# Side-chain swaps in an antibody Fv against a GFA family protein

A loop cysteine was the most distinctive residue of the site studied on this GFA family protein from Pseudomonadaceae. The binder was an antibody Fv. All complexes were modeled, and the binding outcomes drawn from them are predictions rather than measurements.

Target: MAESYRGACHCGLVRFEVSCMPTEVLRCHCAYCRRKGVLWHAITEAQLCIRSGKEHLREYRFGTLKARHYFCQGCGVSTFSRPAVLPESWVVNLMCVDDLQLQRIENTNSTVLH

Starting Fv: VH: EVQLQQSGPELVQPGASVKISCKTSGYTENVYFIHWVKQSHGKSLEWIGGINRIIGLTSYKQSFKDKATLTVDKSSSTAYMELNSLTSEDSAVYYCATNDLQYWGQGTLVTVSA VL: DILLTQSPAILSVSPGERVSFSCRASQSSDTYLHWFQQRINGSPRLLIEYDDELASGIPSRFSGSGSGTDFTLTINSVESEDIADYYCQQEYNLRLTFGSGTKLEIK

Modelled complex:
């Protein structure tokens, strides 16, 4: 079995798992992502498992309306999003994933999107 | 590791109210919900309701909406369940438990005397 | 709400036998089913979470399977310490439901 990492929003209404070790950080500096302060990691559809709280997710779209950004309606925390270019994949907010050494991952493998 | 400590047994008269406490200790960073479960002698487990300790959101089984009231005191890490208008059918052991029922209290026996 | 029906109400087996517990949901959902053990005078204990994932500290003789509306808990080789009541459980829309329970007896 691939190793599983648990994640949640701040209030715990939305809880999920990522079935891979995050090995890189994607920083996006678009106007939306800059204001959210999110550190993304791209994963496949099968690697995200929403364990609870799908009904508490809210969707935000802008611009071309192709990217779908999800956040918890209870606490406002961004969790994961569908990127415009790969609508059947996920980018996960690594700040929501438990027990990650994010600074070490970012120092090792980081990609900046403009 | 999380521990849940419930208040002690209660012997009460019909028509009275009782308030049961559930104190959470240990590593509580990921404790979002406290659920309450009833078990009458020799009977199955019955979920009463739950409370999100971060935002105060409650959910109740329909049959308990007028019977039970769930609250939390964040400063003491203590959840409470108040049962009103007690009858002999309310005599049971009452458990508290955390998210997805991972950690359980020891149970509180409530006996309603005729 | 989803109703969880467990069958049979009582299972009576000899030590070392393989035993299976059935749980049937009244309708299919995209939620997960969990299994709990409760020994006499004890609090319930999580055994299997998310259909088939063994909970921390639970012996490997326990396993879960199934999907949709039909779920099974299996003990590969029953031991005397497995005498207990067993419950299935699901969450739907912030509401939790327990099954009716199955009592395991050892001959």
């Amino acid at each position: 079995m691939a190793e599983s990492y648990r994640g949640a929003c701040h209030c715990g209404l939305v809880r999920f798992e990522v079935s891979c070790m995050p090995t890189e950080v994607l920083r996006c500096h678009c106007a939306y992502c800059r204001r959210k302060g999110v550190l993304w990691h791209a994963i496949t559809e099968a690697q995200l498992c929403i364990r609870s709280g799908k009904e508490h997710l809210r969707e935000y779209r802008f611009g071309t309306l192709k990217a779908r950004h999800y956040f918890c309606q209870g606490c406002g925390v961004s969790t994961f999003s569908r990127p415009a270019v790969l609508p059947e994949s996920w980018v996960v907010n690594l700040m929501c994933v438990d027990d990650l050494q994010l600074q070490r991952i970012e120092n090792t493998n980081s990609t900046v999107l403009h | 590791e999380v521990q849940l400590q419930q208040s002690g047994p209660e012997l009460v008269q019909p028509g009275a109210s009782v308030k049961i406490s559930c104190k959470t200790s240990g590593y509580t960073e990921n404790v979002y919900f406290i659920h309450w479960v009833k078990q009458s002698h020799g009977k199955s487990l019955e979920w009463i309701g739950g409370i999100n300790r971060i935002i105060g959101l409650t959910s109740y089984k329909q049959s308990f909406k007028d019977k039970a009231t769930l609250t939390v005191d964040k400063s003491s890490s203590t959840a409470y369940m108040e049962l009103n208008s007690l009858t002999s059918e309310d005599s049971a052991v009452y458990y508290c438990a955390t998210n997805d029922l991972q950690y359980w209290g020891q149970g509180t026996l409530v006996t309603v005397s005729a | 709400d989803i109703l969880l029906t467990q069958s049979p109400a009582i299972l009576s087996v000899s030590p070392g036998e393989r035993v299976s517990f059935s749980c049937r949901a009244s309708q299919s959902s995209d939620t997960y089913l969990h299994w709990f053990q409760q020994r006499i005078n004890g609090s319930p204990r999580l055994l299997i979470e998310y259909d088939d994932e063994l909970a921390s500290g639970i012996p490997s003789r326990f396993s879960g399977s199934g999907s949709g509306t039909d779920f099974t808990l299996t003990i590969n080789s029953v031991e005397s310490e497995d005498i207990a009541d067993y419950y299935c459980q699901q969450e739907y829309n912030l509401r939790l439901t327990f099954g009716s329970g199955t009592k395991l007896e050892i001959k």

H: and L: mark heavy- and light-chain residues, numbered sequentially along each chain; target residues have no prefix. Initially, H:Y32, H:F33 and CDR-H2 surrounded the loop bearing that cysteine, C11. The light chain met R51 on a strand and the helical stretch K54 to H56. Each mutant was built on and compared with the reference, the best design up to that point.

Mutant 1. H:D100E/L:L33V/L:E49W: predicted binding improved over the starting design. In CDR-H3, the longer H:E100 preserved the salt bridge with R15. Framework residue L:E49 had only grazed R6, whereas tryptophan packed against it, plausibly because a broad ring suits arginine's flat guanidinium group. L:33 had no stable target contact in either form. The three swaps entered the reference together.

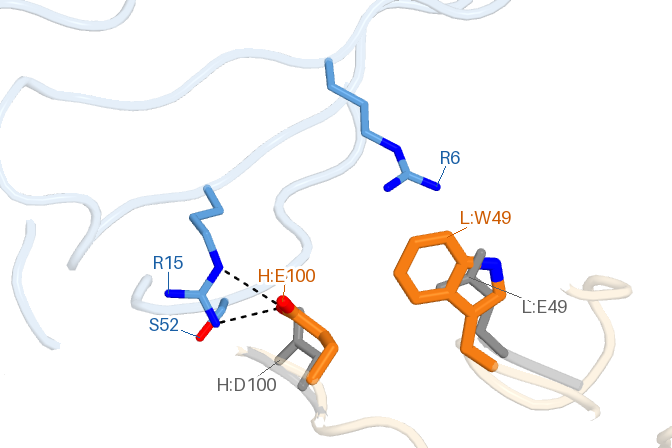
H:D100E and L:E49W are shown with R6, R15 and S52, with old side chains gray, new ones orange and target residues blue. Here and below, any dashes link polar atoms that lie close in one sampled model; some don't hold up in repeat predictions, and the text doesn't count them.

Mutant 2. Per the run, H:N99D/L:W49E appeared to compromise predicted binding. H:D99 turned a faint contact with R15 into a salt bridge, but L:E49 gave up the packing on R6. The new charge pair apparently did not compensate for the lost ring.

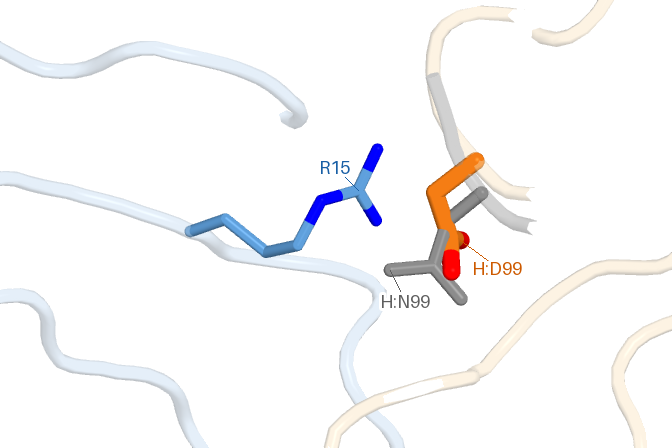
H:N99D is shown with R15.

Mutant 3. For this binder, H:Y27N/L:Y32T/L:Y50S was predicted to hinder binding severely. The complex could not be modeled reliably, leaving the new contacts unknown. Both light-chain tyrosines had rested on R51, with L:Y32 also hydrogen-bonding to it, while H:Y27 only brushed D99. Small polar side chains probably could not cover the arginine as the rings had.

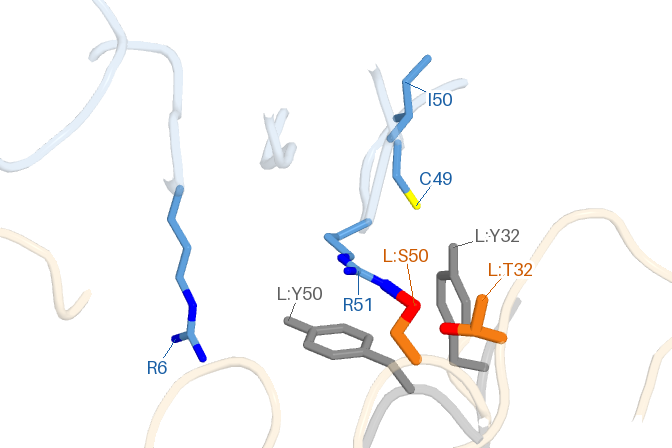
L:Y50S and L:Y32T are shown with R6, C49, I50 and R51.

Mutant 4. The predicted affinity of H:F33Y/H:I54F/L:E53Q was seemingly far below that of the reference, and its placement was uncertain. H:F33 had packed on L13 and H:I54 on C11, so larger side chains may have crowded the loop. L:E53Q removed a negative charge near E17, but also the charge that paired with R51.

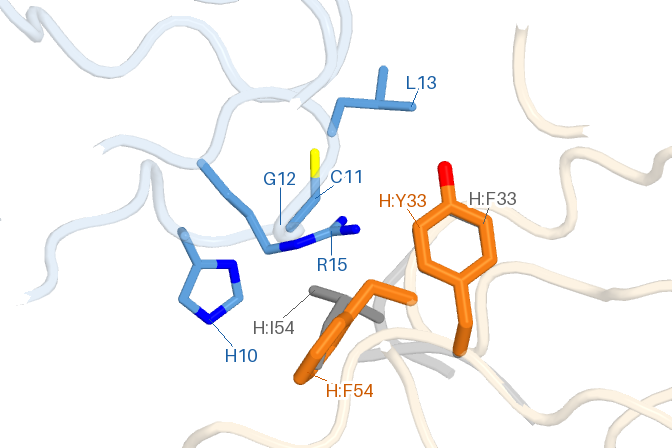
H:F33Y and H:I54F are shown with H10, C11, G12, L13 and R15.

Mutant 5. L:N93R/L:L94M: predicted binding improved over the reference. In CDR-L3, L:R93 touched E55 only lightly, as asparagine had, and L:M94 replaced leucine against H56. These similar contacts did not explain the gain, although a positive charge near E55 and a more flexible side chain on H56 could both have helped. Both swaps were carried forward.

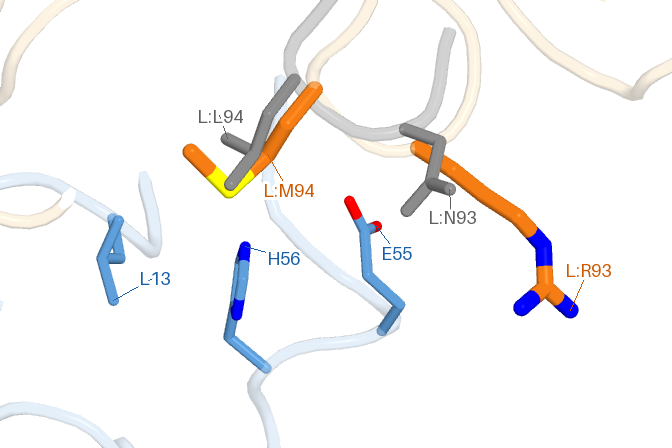
L:L94M and L:N93R are shown with L13, E55 and H56.

Mutant 6. H:L57E/H:E100F/L:Y50A appeared to compromise predicted binding heavily, and no dependable pose emerged. The swaps put a charge where leucine had met the nonpolar L13, removed the acid paired with R15, and stripped a ring from R51. Any of these could have been costly.

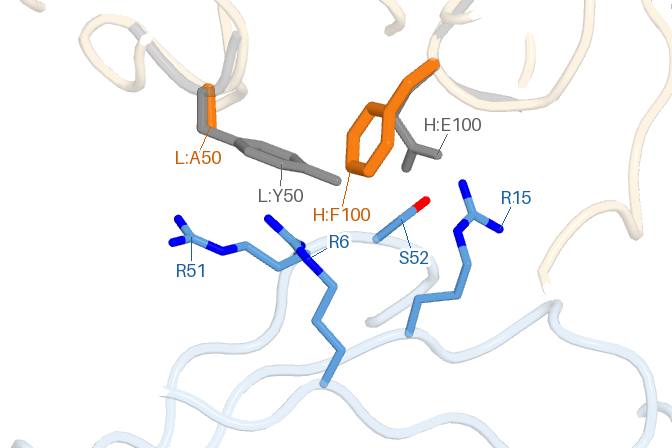
H:E100F and L:Y50A, overlaid on the earlier design's pose, are shown with R6, R15, R51 and S52.

Mutant 7. For this binder, H:Y27Q/H:N99H/L:Y32L was predicted to hinder binding greatly, with the binding geometry unresolved. H:Y27 and H:N99 had made only glancing contacts with D99 and R15, respectively. L:Y32 had packed on R51, making the loss of its ring a plausible cause, though histidine might also have fitted poorly beside R15.

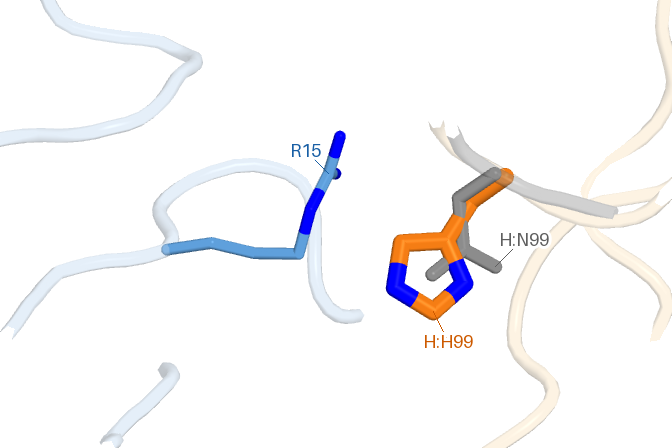
H:N99H, overlaid on the earlier design's pose, is shown with R15.

Mutant 8. The modeled affinity of H:Y27K/L:Y50H seemed much lower than that of the reference, and the Fv could not be placed with confidence. Histidine offered R51 a smaller, more polar ring than the CDR-L2 tyrosine had. However, H:Y27, at the edge of D99, was also replaced, so neither swap could be singled out.

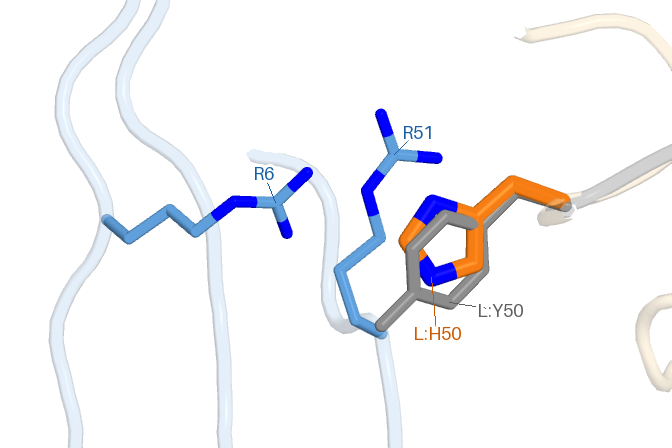
L:Y50H, overlaid on the earlier design's pose, is shown with R6 and R51.

Mutant 9. H:N99E/L:Y32F: predicted binding held roughly steady against the reference. H:E99 packed on R15, which asparagine had only skimmed. L:F32 exchanged tyrosine's firm contact with R51 for light touches on C49, I50 and R51. The effects may have offset each other, and neither swap was retained.

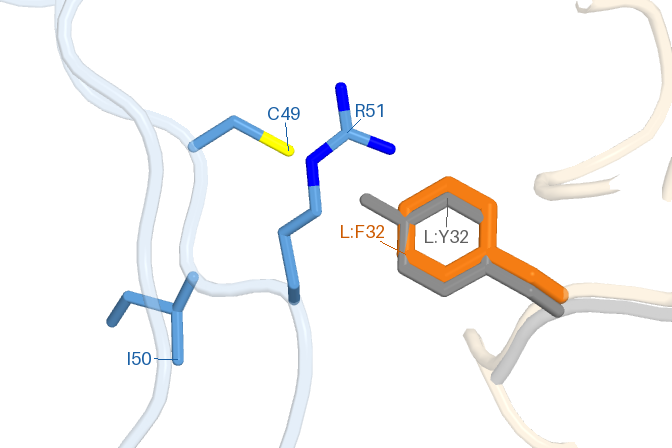
L:Y32F is shown with C49, I50 and R51.

Mutant 10. Per the run, H:E29K/L:Y32F/L:D51N appeared to boost predicted binding. Here L:F32 packed on C49 as well as R51, a reasonable fit for a nonpolar ring. H:K29 brushed the acidic D99, where glutamate had made no lasting contact. L:51 stayed clear of the target, but nearby L:E53 gained a salt bridge with R6. Since L:Y32F had also featured in a neutral mutant, its companions probably mattered. All three were adopted.

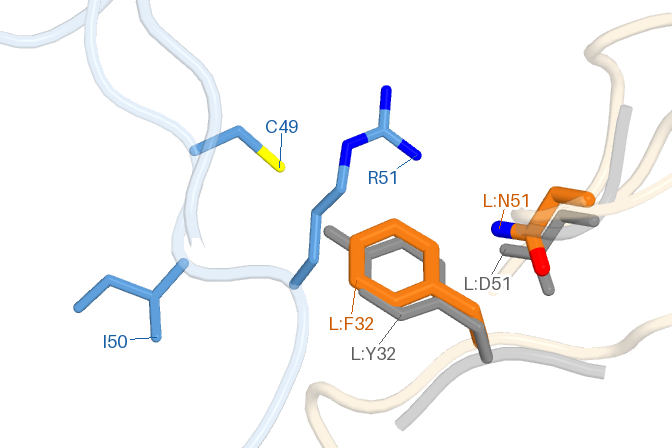
L:Y32F and L:D51N are shown with C49, I50 and R51.

Mutant 11. For this binder, H:N52D/H:I55H was predicted to hinder binding sharply, and the model gave no trustworthy arrangement. H:N52 had hydrogen-bonded to the C11 backbone, and H:I55 had lain against C11 and L13. Aspartate lacks asparagine's hydrogen-bond donor, and histidine is more polar than isoleucine, so both may have suited the loop poorly.

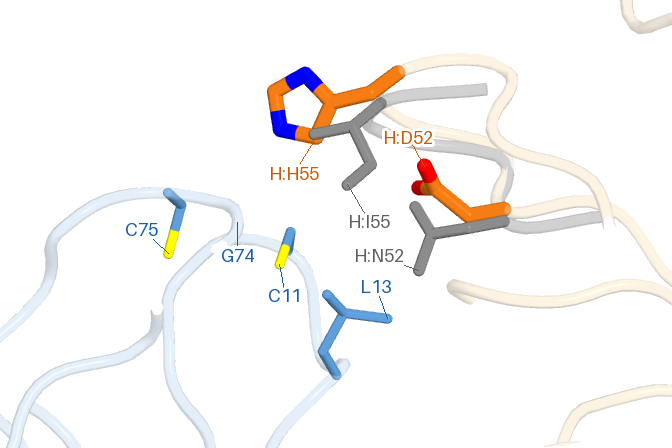
H:I55H and H:N52D, overlaid on the earlier design's pose, are shown with C11, L13, G74 and C75.

Mutant 12. The predicted affinity of L:F32Y/L:W49E/L:R93N, which restored three starting residues, was seemingly far lower than that of the reference. L:Y32 kept R51 but lost C49. L:N93 only grazed E55, against which arginine had by now packed. L:E49 formed a salt bridge with R6, but the tryptophan packing and the bridge from L:E53 to R6 both disappeared. As in mutant 2, a new charge pair apparently failed to offset the losses.

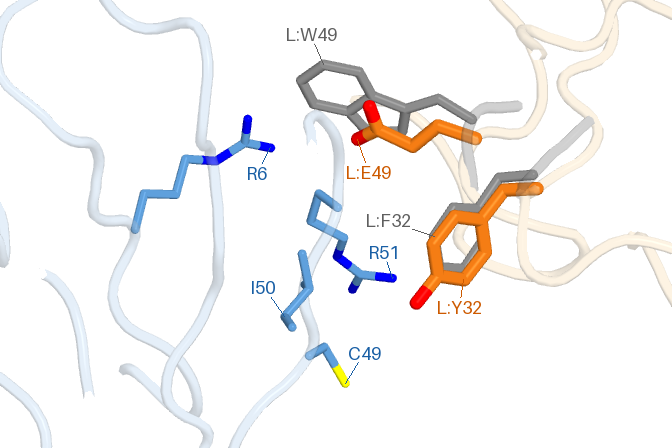
L:F32Y and L:W49E are shown with R6, C49, I50 and R51.

Mutant 13. H:Y32F/H:F33L/L:R93N: predicted binding deteriorated steeply versus the reference. H:F32 retained tyrosine's contacts with A8, C11, G12 and R15. H:L33, however, lost L13 and merely skimmed R15, while L:N93 lost E55. These losses were the likelier causes, and a regained hydrogen bond from H:N30 to D98 did not rescue the mutant.

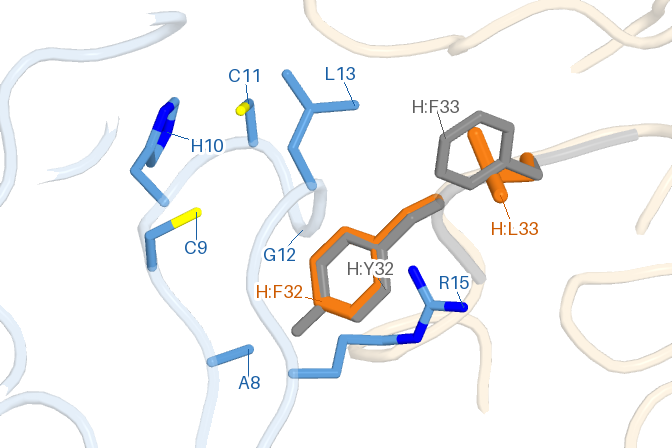
H:Y32F and H:F33L are shown with A8, C9, H10, C11, G12, L13 and R15.

Mutant 14. H:F33Y/H:L57Y appeared to compromise predicted binding substantially. H:Y57 still packed on L13, as leucine had. H:Y33 replaced phenylalanine's close contact with L13 by marginal ones with G12, L13 and R15. This suggested little tolerance for a hydroxyl there, although the added bulk at H:57 may have contributed.

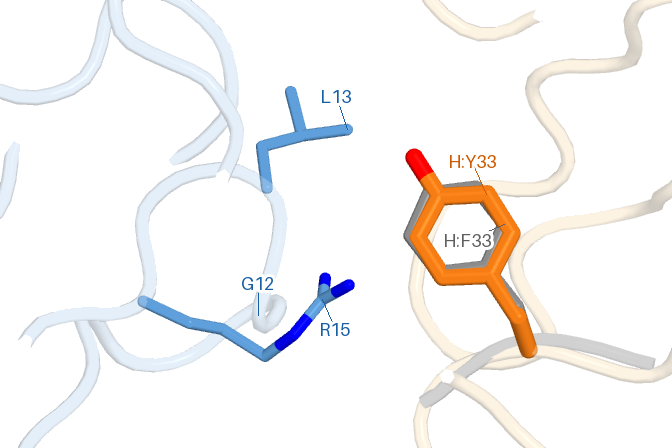
H:F33Y is shown with G12, L13 and R15.

Mutant 15. For this binder, H:Y32L/L:W49Q/L:Y50E was predicted to hinder binding severely, and the pose remained in doubt. The swaps took away the ring spanning A8, C11, G12 and R15, along with those on R6 and R51. Glutamate could in principle have paired with R51, but the combined loss of flat packing surfaces probably dominated.

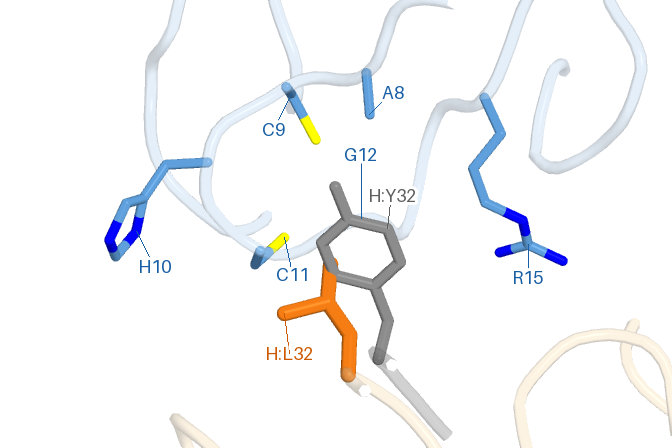
H:Y32L, overlaid on the earlier design's pose, is shown with A8, C9, H10, C11, G12 and R15.

Mutant 16. The computed affinity of H:F33V/H:N52I/H:E100Y seemed far below that of the reference, with no reliable model of the complex. Valine shortened the side chain that had reached L13, isoleucine could not reproduce the hydrogen bond to C11, and tyrosine lacked the charge for R15. Their separate effects could not be distinguished.

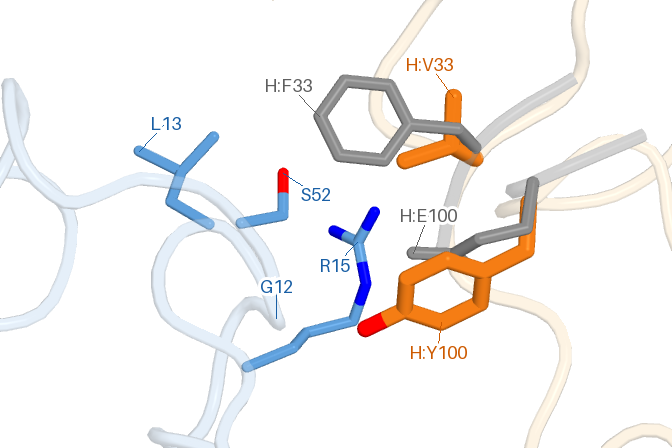
H:E100Y and H:F33V, overlaid on the earlier design's pose, are shown with G12, L13, R15 and S52.

The best design was mutant 10, which carried H:E29K/H:D100E and L:Y32F/L:L33V/L:E49W/L:D51N/L:N93R/L:L94M. It was predicted to bind far better than the starting Fv, and its interface was modeled with moderate confidence.

Final Fv: VH: EVQLQQSGPELVQPGASVKISCKTSGYTKNVYFIHWVKQSHGKSLEWIGGINRIIGLTSYKQSFKDKATLTVDKSSSTAYMELNSLTSEDSAVYYCATNELQYWGQGTLVTVSA VL: DILLTQSPAILSVSPGERVSFSCRASQSSDTFVHWFQQRINGSPRLLIWYNDELASGIPSRFSGSGSGTDFTLTINSVESEDIADYYCQQEYRMRLTFGSGTKLEIK

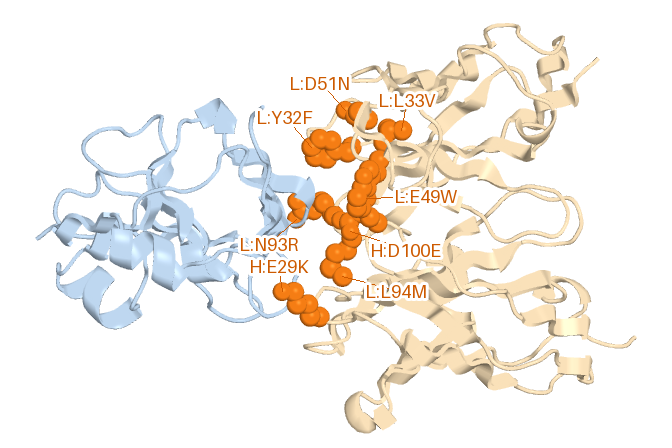
The whole final complex is shown with the target pale blue, the binder pale orange and side chains that differ from the start as orange spheres.

Because swaps were always tested in groups, the preferences at individual positions remained inferences. Around the C11 loop, the predictions favored a close, largely nonpolar fit: a ring at H:32, phenylalanine at H:33, aliphatic side chains at H:54, H:55 and H:57, and H:N52 bonded to the backbone. The arginines were best served by rings and acids together, with L:W49 on R6, L:F32 and L:Y50 on R51, L:E53 bridging to both, and H:E100 paired with R15. Along the helix, the favored design placed L:D30 against K54, L:R93 against E55 and L:M94 against H56, with L:E91 hydrogen-bonded to nearby S52.

The predictions argued against trading the rings on these arginines for small or acidic side chains, removing the acids at H:100 or L:53, and adding bulk or polarity around C11 and L13. Every mutant that replaced H:F33 or L:Y50 was predicted to bind far worse.